Designing a nanobody against FAD assembly factor SdhE

The target is bacterial FAD assembly factor SdhE: MNTQAPEHVDDLRRRLMYQSDHRGTKEMDIILGRFARDYVPDFSAEELADYANVLQLNDVDLYNWVTGQATPPANVVTPVLRKLLDHQPFDR

The starting nanobody, numbered sequentially along its chain, is: QLQLVESGGGLVQAGGSMRLSCAASGSIEYALMGWHRQAPGKQRELVAAIKGERTDYDDSVKGRFTISRDNTKNTVYLQMNSLKVEDTAVYYCARLNLLSREPEYWGQGTQVTVSS

Predicted structure:
Amino acid sequence: MNTQAPEHVDDLRRRLMYQSDHRGTKEMDIILGRFARDYVPDFSAEELADYANVLQLNDVDLYNWVTGQATPPANVVTPVLRKLLDHQPFDR
Amino acid sequence: QLQLVESGGGLVQAGGSMRLSCAASGSIEYALMGWHRQAPGKQRELVAAIKGERTDYDDSVKGRFTISRDNTKNTVYLQMNSLKVEDTAVYYCARLNLLSREPEYWGQGTQVTVSS
Repeated sequence: MNTQAPEHVDDLRRRLMYQSDHRGTKEMDIILGRFARDYVPDFSAEELADYANVLQLNDVDLYNWVTGQATPPANVVTPVLRKLLDHQPFDR
Repeated sequence: QLQLVESGGGLVQAGGSMRLSCAASGSIEYALMGWHRQAPGKQRELVAAIKGERTDYDDSVKGRFTISRDNTKNTVYLQMNSLKVEDTAVYYCARLNLLSREPEYWGQGTQVTVSS
């Protein structure tokens, strides 16, 4: 572990990577797992906190928003949620 | 149930331009949308896709075709420039399953005929 970085940030990053792969449905594991692999390694502490809040949202809502079956309320859309909504989980 | 209606096809001379439209009966803002085409005697092929701000194109149309979207009108467009006889096909708008990329919904298509 890099002693110059806060232990909390590195633990949070690892926890969010794990949580993204272990949502409990195949579809959400794939959608969130691929997103996390593309983005979470490079997230700032601010972006990690944002993503932690995204992962607390209801997975049925997240699925419907990510697939375009519903539009999220404007007040729910954070910078990280926007990145997730725009993400195309192809071949990664 | 989402419905998709294509329009804008017709006859055009080679080198010309044409813009196809696909009106959706509901929101498509974050959906994975695509244009497919099927030439006579050939298999249907995906030529362009869009989700959010990201687009992807088949190599045969790259630089000539542009997919875009107007969310306020629930409409996807395909701007086709520098048309070739080989672009002659029925063009279909589709909403694609995000993971499998297979069409979940598509319309009846619009004919594009490019004459030499």

Nothing here has been measured: all structures and effects on binding are a model's predictions.

Trial 1. In the binder's CDR3, we change serine 100 to threonine and arginine 101 to methionine. Ser100 has no lasting target contact, while Arg101 rests on target Phe90. Predicted affinity is essentially unaltered, so the starting design remains the template, the best design so far. Thr100 also stays free and Met101 keeps the Phe90 contact, suggesting that a long uncharged side chain can substitute here.

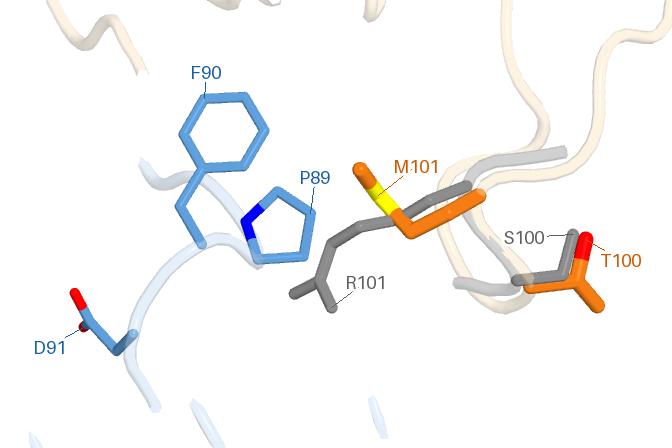
Serine 100 to threonine and arginine 101 to methionine, with old side chains gray, new ones orange, and target Pro89, Phe90 and Asp91 blue. In every panel, a dashed line is a polar contact in that particular model; the text follows the consensus of the predictions, so the two can differ.

Trial 2. In CDR1, the change is tyrosine 30 to phenylalanine. Tyr30 lies against target Pro72 and Leu85 and hydrogen-bonds to Arg82. Following this change, the modelled complex is more stable, and Phe30 enters the template. The ring keeps both nonpolar contacts without the hydrogen bond, and among several shifts elsewhere, binder Arg95 gains a bond to the backbone of target Gly68. Without its hydroxyl, the ring may settle more comfortably.

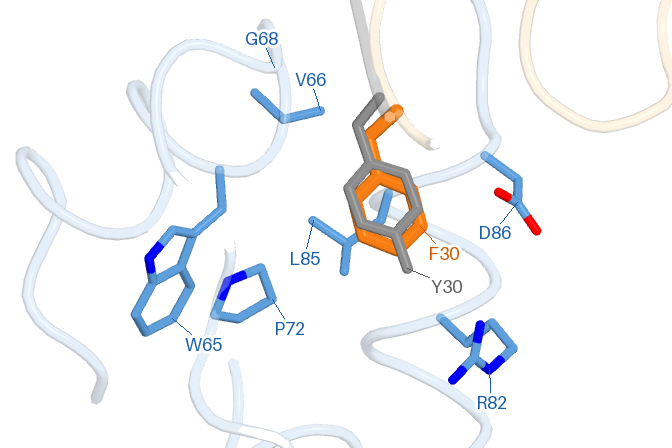
Tyrosine 30 to phenylalanine, beside target Pro72, Arg82 and Leu85.

Trial 3. We change phenylalanine 30 to alanine and, in CDR2, glycine 52 to alanine. Phe30 covers target Pro72 and Leu85, and Gly52 grazes Asp86. With both alanines in place, the binder is predicted to underperform the template by a wide margin. No reliable bound structure emerges. Lost ring packing is a plausible cause, but the two changes cannot be separated.

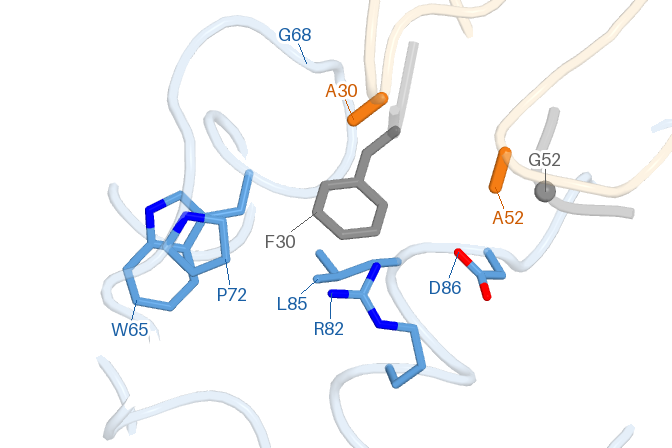
Phenylalanine 30 to alanine and glycine 52 to alanine, with target Pro72, Leu85 and Asp86.

Trial 4. The changes are glycine 52 to serine and arginine 101 to serine. In the template, these residues only brush target Asp86 and Gln88, respectively. The variant's computed affinity decreases. Ser52 now leans on target Asp86, while Ser101 finds no stable partner. Shortening residue 101 may cost more than the new contact returns.

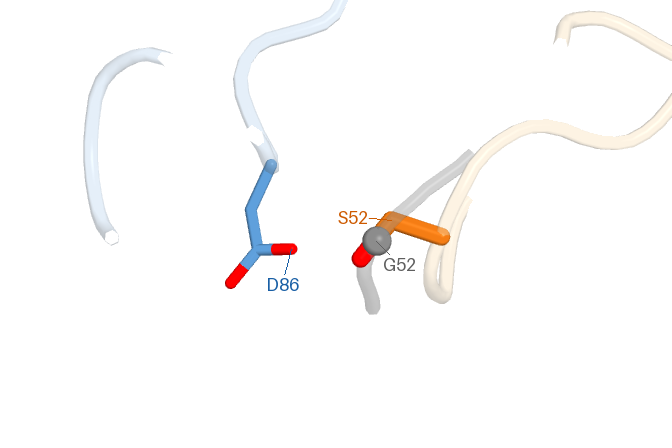
Glycine 52 to serine, next to target Asp86.

Trial 5. In CDR1, we change alanine 31 to leucine. Ala31 sits just within reach of target Thr67 and Gly68. Predicted binding goes down sharply. Leu31 presses on target Gly68, but binder Arg95 loses its bond to that residue's backbone and binder Leu99 leaves target Ile31. The bulkier side chain probably displaces more useful interactions.

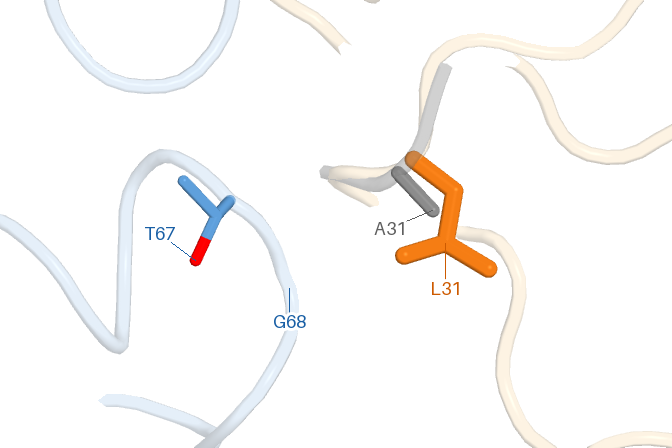
Alanine 31 to leucine, near target Thr67 and Gly68.

Trial 6. Next come arginine 54 to glutamine, in CDR2, and arginine 101 to serine. Arg54 lies along target Gln88, with hydrogen bonds involving both backbones, and near the like-charged target Arg92. Arg101 skims Gln88. The resulting nanobody is expected to be a much looser binder than the template. Gln54 keeps the packing and the bond to Gln88's backbone, but its own backbone no longer bonds there, and binder Arg95 releases target Gly68. These losses may add to any cost of Ser101.

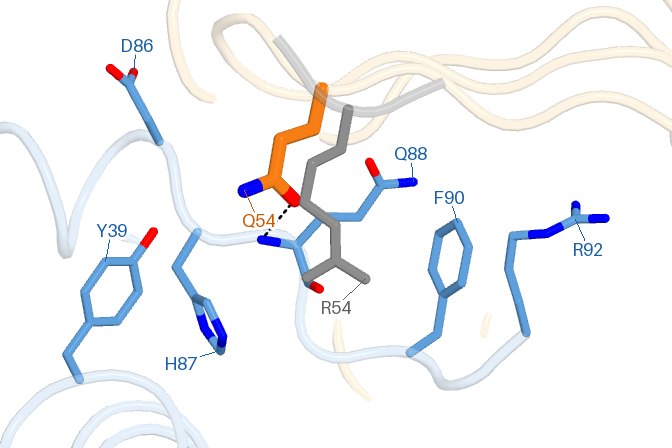
Arginine 54 to glutamine, with target Gln88, Phe90 and Arg92.

Trial 7. We change lysine 51 to asparagine and arginine 54 to glutamate. Lys51 hydrogen-bonds to the target backbone at Val66 and Leu85 and touches His87 and Gln88, while Arg54 holds Gln88. Predicted affinity is severely compromised. The model cannot place the binder with confidence. Asparagine may be too short to bridge the two backbone sites, although Glu54 could also be responsible.

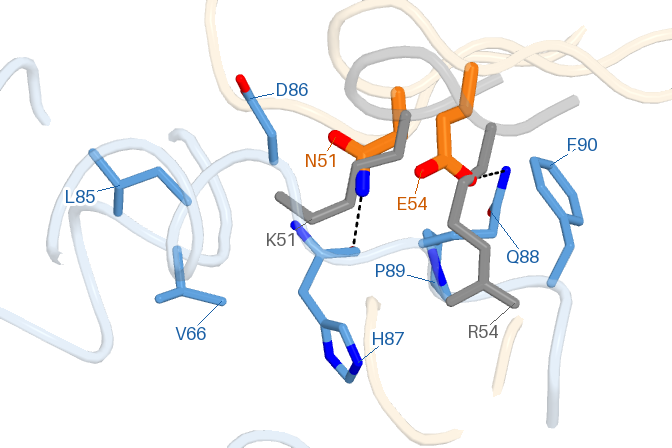
Lysine 51 to asparagine and arginine 54 to glutamate, with target Val66, Leu85 and Gln88.

Trial 8. The changes are phenylalanine 30 to tyrosine and, in CDR3, leucine 99 to phenylalanine. Phe30 meets target Pro72 and Leu85, and Leu99 meets target Glu27, Ile31 and Phe90. Following these changes, the complex is computed to be less stable. Tyr30 again bonds to target Arg82, and Phe99 adds target Ile30 and Tyr63 to its contacts. Undoing trial 2 could explain the decline, so the effect of Phe99 is unresolved.

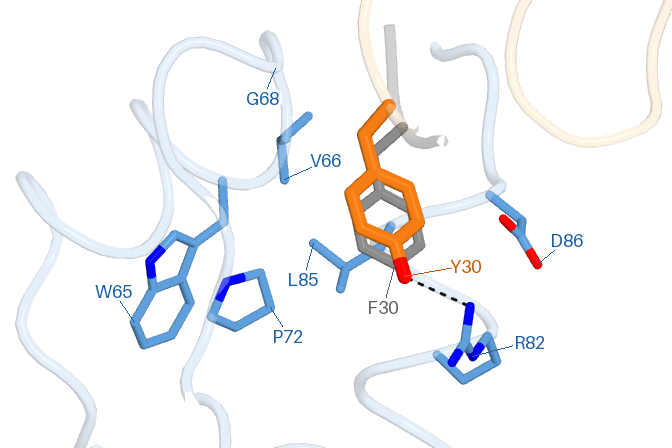
Phenylalanine 30 to tyrosine, beside target Pro72, Arg82 and Leu85.

Trial 9. Here arginine 101 to serine is tried alone, replacing a side chain that only lightly touches target Gln88. With serine in place, the modelled binder appears to underperform the template. Ser101 makes no lasting contact, and the salt bridge to target Arg82 passes from binder Glu29 to Glu53. Arginine may help position the binder indirectly. This change alone could account for trial 4.

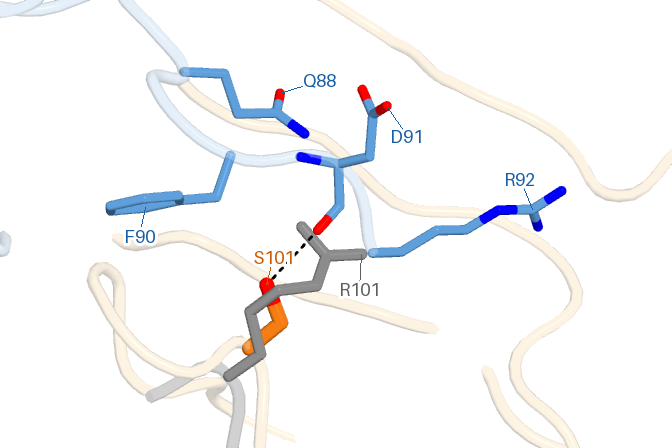
Arginine 101 to serine, with target Gln88, Phe90, Asp91 and Arg92.

Trial 10. We change arginine 101 to histidine, again starting from a marginal contact with target Gln88. The variant's predicted affinity decreases greatly. His101 and binder Leu32 and Ala49 gather on target Phe90, while binder Leu99 leaves it. These contacts do not explain so large a drop, though histidine, like serine, lacks the long flexible chain of arginine or methionine.

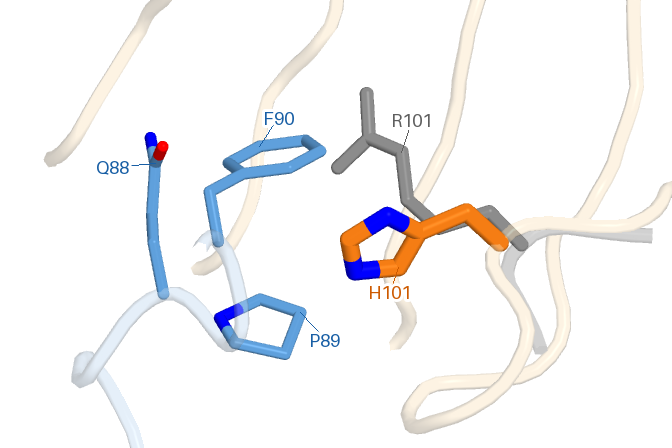
Arginine 101 to histidine, near target Gln88, Pro89 and Phe90.

Trial 11. The changes, both in CDR1, are phenylalanine 30 to tyrosine and leucine 32 to tyrosine. Phe30 rests on target Pro72 and Leu85, and Leu32 scarcely reaches target Gln88. Modelled binding goes down. Tyr32 lies against Gln88 and hydrogen-bonds to it, while Tyr30 bonds to target Arg82. As in trial 8, restoring Tyr30 may be the cost, and the added bonds do not offset it.

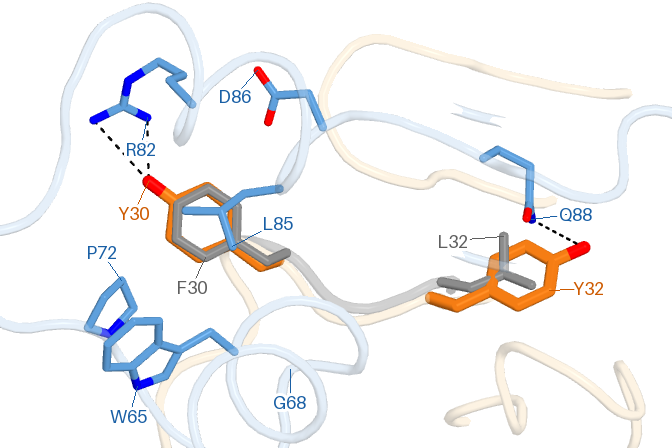
Phenylalanine 30 to tyrosine and leucine 32 to tyrosine, with target Arg82, Leu85 and Gln88.

Trial 12. In CDR3, we change leucine 98 to tyrosine and leucine 99 to isoleucine. Leu98 touches target Val66, Thr67 and Pro89, and Leu99 touches target Glu27, Ile31 and Phe90. The result is predicted to be a looser binder than the template. Both new residues bond through their backbones to target Arg34, and Tyr98 also bonds to His87. However, binder Glu29 loses its salt bridge to target Arg82, and binder Arg95 its bond to Gly68. The local gains seem to come at the expense of other anchors.

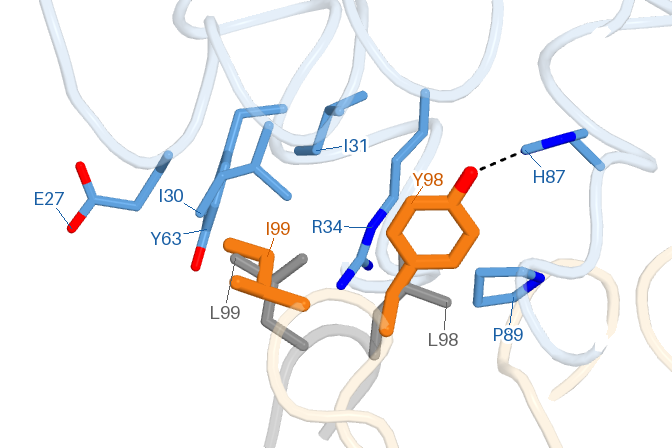
Leucine 98 to tyrosine and leucine 99 to isoleucine, with target Ile31, Arg34, His87 and Pro89.

Trial 13. The changes are arginine 54 to leucine and arginine 101 to serine. Arg54 packs and hydrogen-bonds with target Gln88, which Arg101 only grazes. Computed affinity is badly compromised, and no dependable bound arrangement is found. Ser101 alone costs less, so Leu54 probably adds to the damage, perhaps because a branched, nonpolar side chain suits the polar Gln88 poorly.

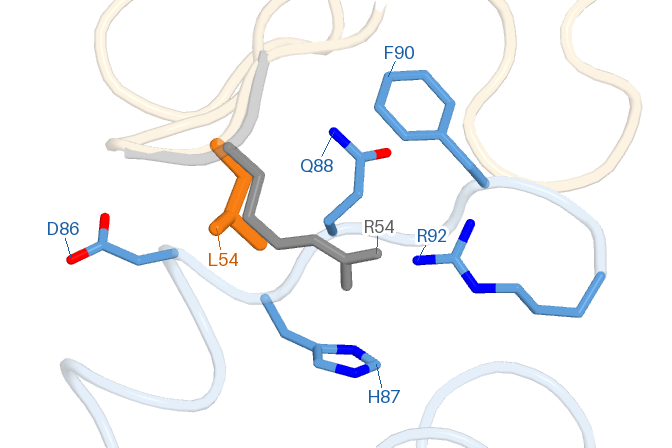
Arginine 54 to leucine, with target Gln88, Phe90 and Arg92.

Trial 14. We change glycine 52 to serine and arginine 54 to serine. Gly52 brushes target Asp86, while Arg54 holds target Gln88 close to the positive Arg92. Following these changes, the predicted complex is more stable, and both serines join the template. Ser52 hydrogen-bonds to Asp86, and Ser54 touches Gln88 and Phe90. Target Phe90 leaves binder Leu99 and meets Leu32, Ala49 and Asp56. A small neutral residue at 54 may make room for that ring and relieve repulsion, although neither serine is tested alone.

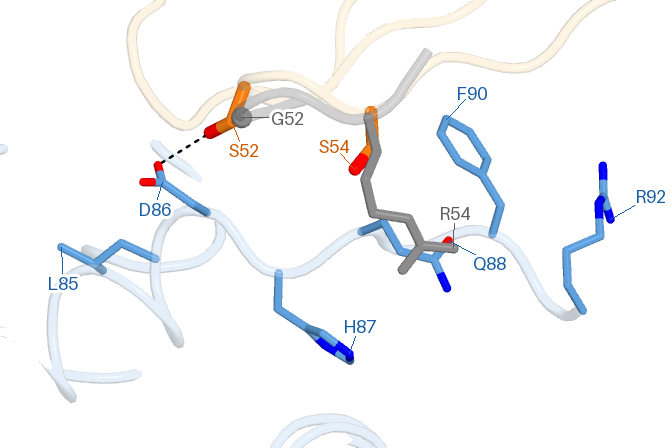
Glycine 52 to serine and arginine 54 to serine, with target Asp86, Gln88, Phe90 and Arg92.

Trial 15. The change is serine 54 to asparagine. Ser54 sits against target Gln88 and Phe90. With asparagine in place, the binder is expected to fall short of the template. Asn54 keeps Gln88 but loses Phe90, which suggests that being neutral and polar is not enough here and that small size matters too.

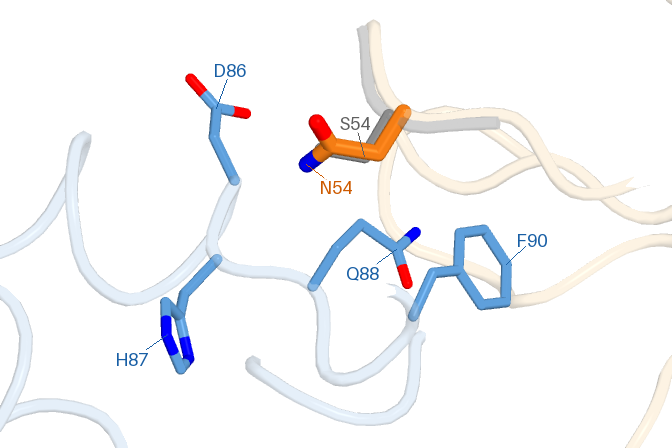
Serine 54 to asparagine, beside target Gln88 and Phe90.

Trial 16. In CDR1, we change glutamate 29 to aspartate and phenylalanine 30 to threonine. Glu29 forms a salt bridge with target Arg82, and Phe30 touches target Pro72, Arg82 and Leu85. The variant's predicted affinity increases, and it becomes the template. Asp29 keeps the salt bridge, despite lying near the negative target Asp86. Thr30 retains Leu85 and hydrogen-bonds to the target backbone at Trp65 and Gly68, while the backbone of binder Thr55 gains a bond to target Arg92. Threonine's bonds, unavailable to an alanine side chain, may more than replace the ring, but the gain belongs to the pair.

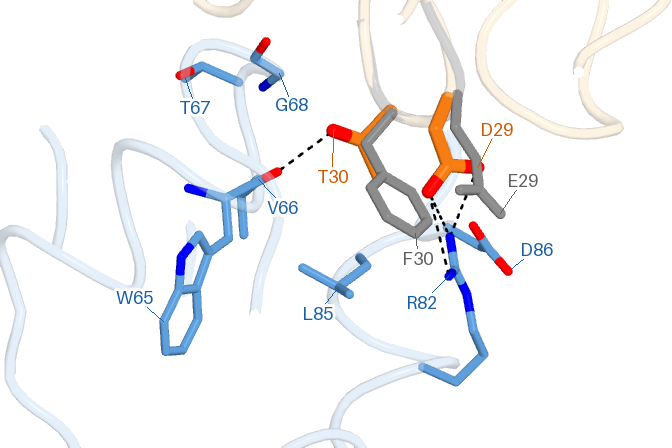
Glutamate 29 to aspartate and phenylalanine 30 to threonine, with target Trp65, Gly68, Arg82 and Leu85.

Trial 17. We change arginine 101 to serine in this template, where Arg101 lies on target Pro89 and hydrogen-bonds to its backbone. Computed binding goes down steeply. Ser101 holds nothing on the target, and the bond from binder Thr55 to target Arg92 disappears. The penalty is probably greater than in trial 9 because arginine now has a direct role.

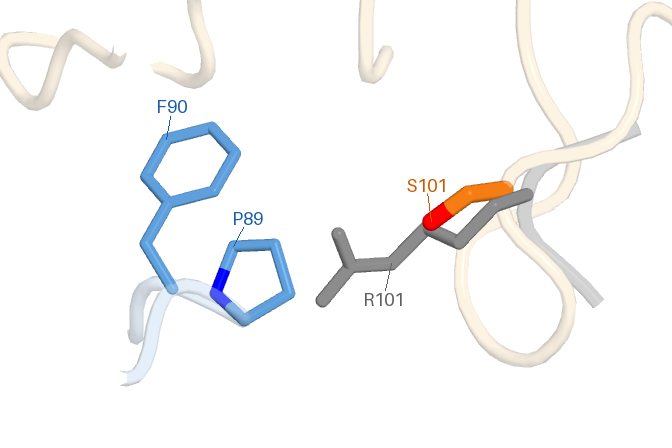
Arginine 101 to serine, near target Pro89 and Phe90.

Trial 18. In CDR2, the changes are alanine 49 to threonine and serine 54 to aspartate. Both old residues touch target Phe90, and Ser54 also meets Gln88. The result is modelled as a far looser binder than the template. Asp54 bonds to Gln88 and forms a salt bridge with target Arg92, but binder positions 49, 54 and 56 all lose Phe90, and Arg101 loses its bond to target Pro89. The new charge pair apparently cannot repay the disrupted packing.

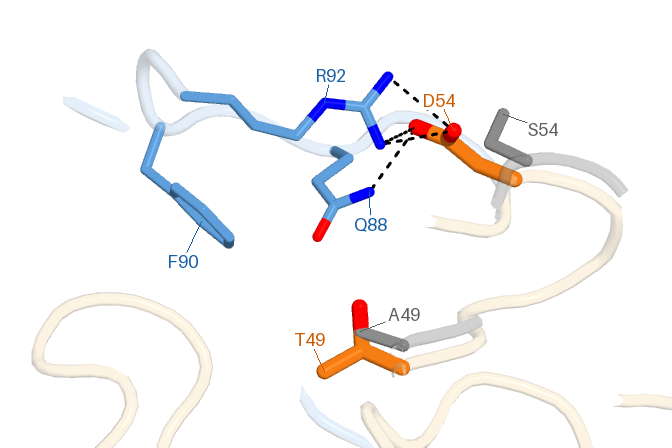
Alanine 49 to threonine and serine 54 to aspartate, with target Gln88, Phe90 and Arg92.

Trial 19. We change lysine 51 to tryptophan and threonine 55 to glutamate. Lys51 bonds to the target backbone at Val66 and Leu85 and touches Pro89, while the Thr55 backbone bonds to target Arg92. Predicted affinity is heavily compromised, with no trustworthy complex to inspect. Bulky tryptophan is unlikely to reproduce lysine's bonds, which would agree with trial 7, though Glu55 may contribute.

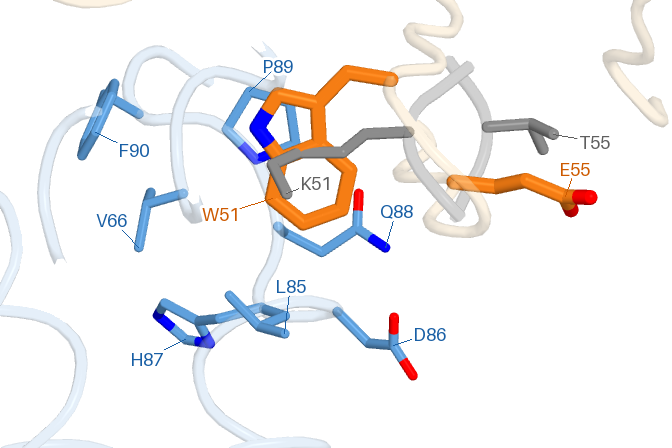
Lysine 51 to tryptophan and threonine 55 to glutamate, with target Val66, Leu85 and Pro89.

The best design is the template from trial 16, carrying Asp29, Thr30, Ser52 and Ser54. Its interface is confidently modelled, and it is predicted to bind far better than the starting nanobody.

Its sequence is: QLQLVESGGGLVQAGGSMRLSCAASGSIDTALMGWHRQAPGKQRELVAAIKSESTDYDDSVKGRFTISRDNTKNTVYLQMNSLKVEDTAVYYCARLNLLSREPEYWGQGTQVTVSS

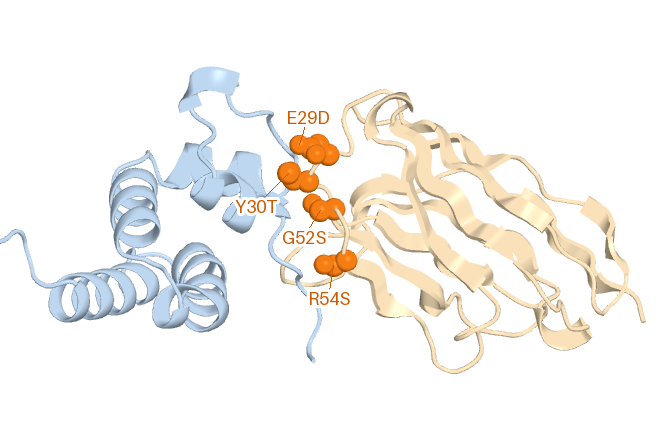
The whole final complex, with the target pale blue, the binder pale orange, and side chains that differ from the start as orange spheres.

Against SdhE, the predictions favor a binder that hydrogen-bonds to exposed target backbone. Binder Thr30 reaches Trp65 and Gly68, Lys51 spans Val66 and Leu85, Arg95 holds Gly68, and Arg101 holds Pro89. This points to a short hydroxyl-bearing residue at 30 and long, positively charged donors at the other three positions, although Lys51 is never changed alone and Arg95 is never changed. Nearby, an acidic residue at binder position 29 pairs with target Arg82, and serine at 52 bonds to target Asp86.

The predictions also favor small residues at binder positions 49 and 54, which join Leu32 and Asp56 around target Phe90, and alanine over leucine at 31. Binder leucines 98 and 99 supply packing, the first against target Thr67 and Pro89 and the second against the helical Glu27, Ile30 and Ile31.

They disfavor tyrosine at binder position 30, added bulk at 31 or 54, serine or histidine at 101, and probably any replacement of Lys51 that gives up its backbone bonds. An extra hydrogen bond or salt bridge is not expected to help when it displaces these existing contacts.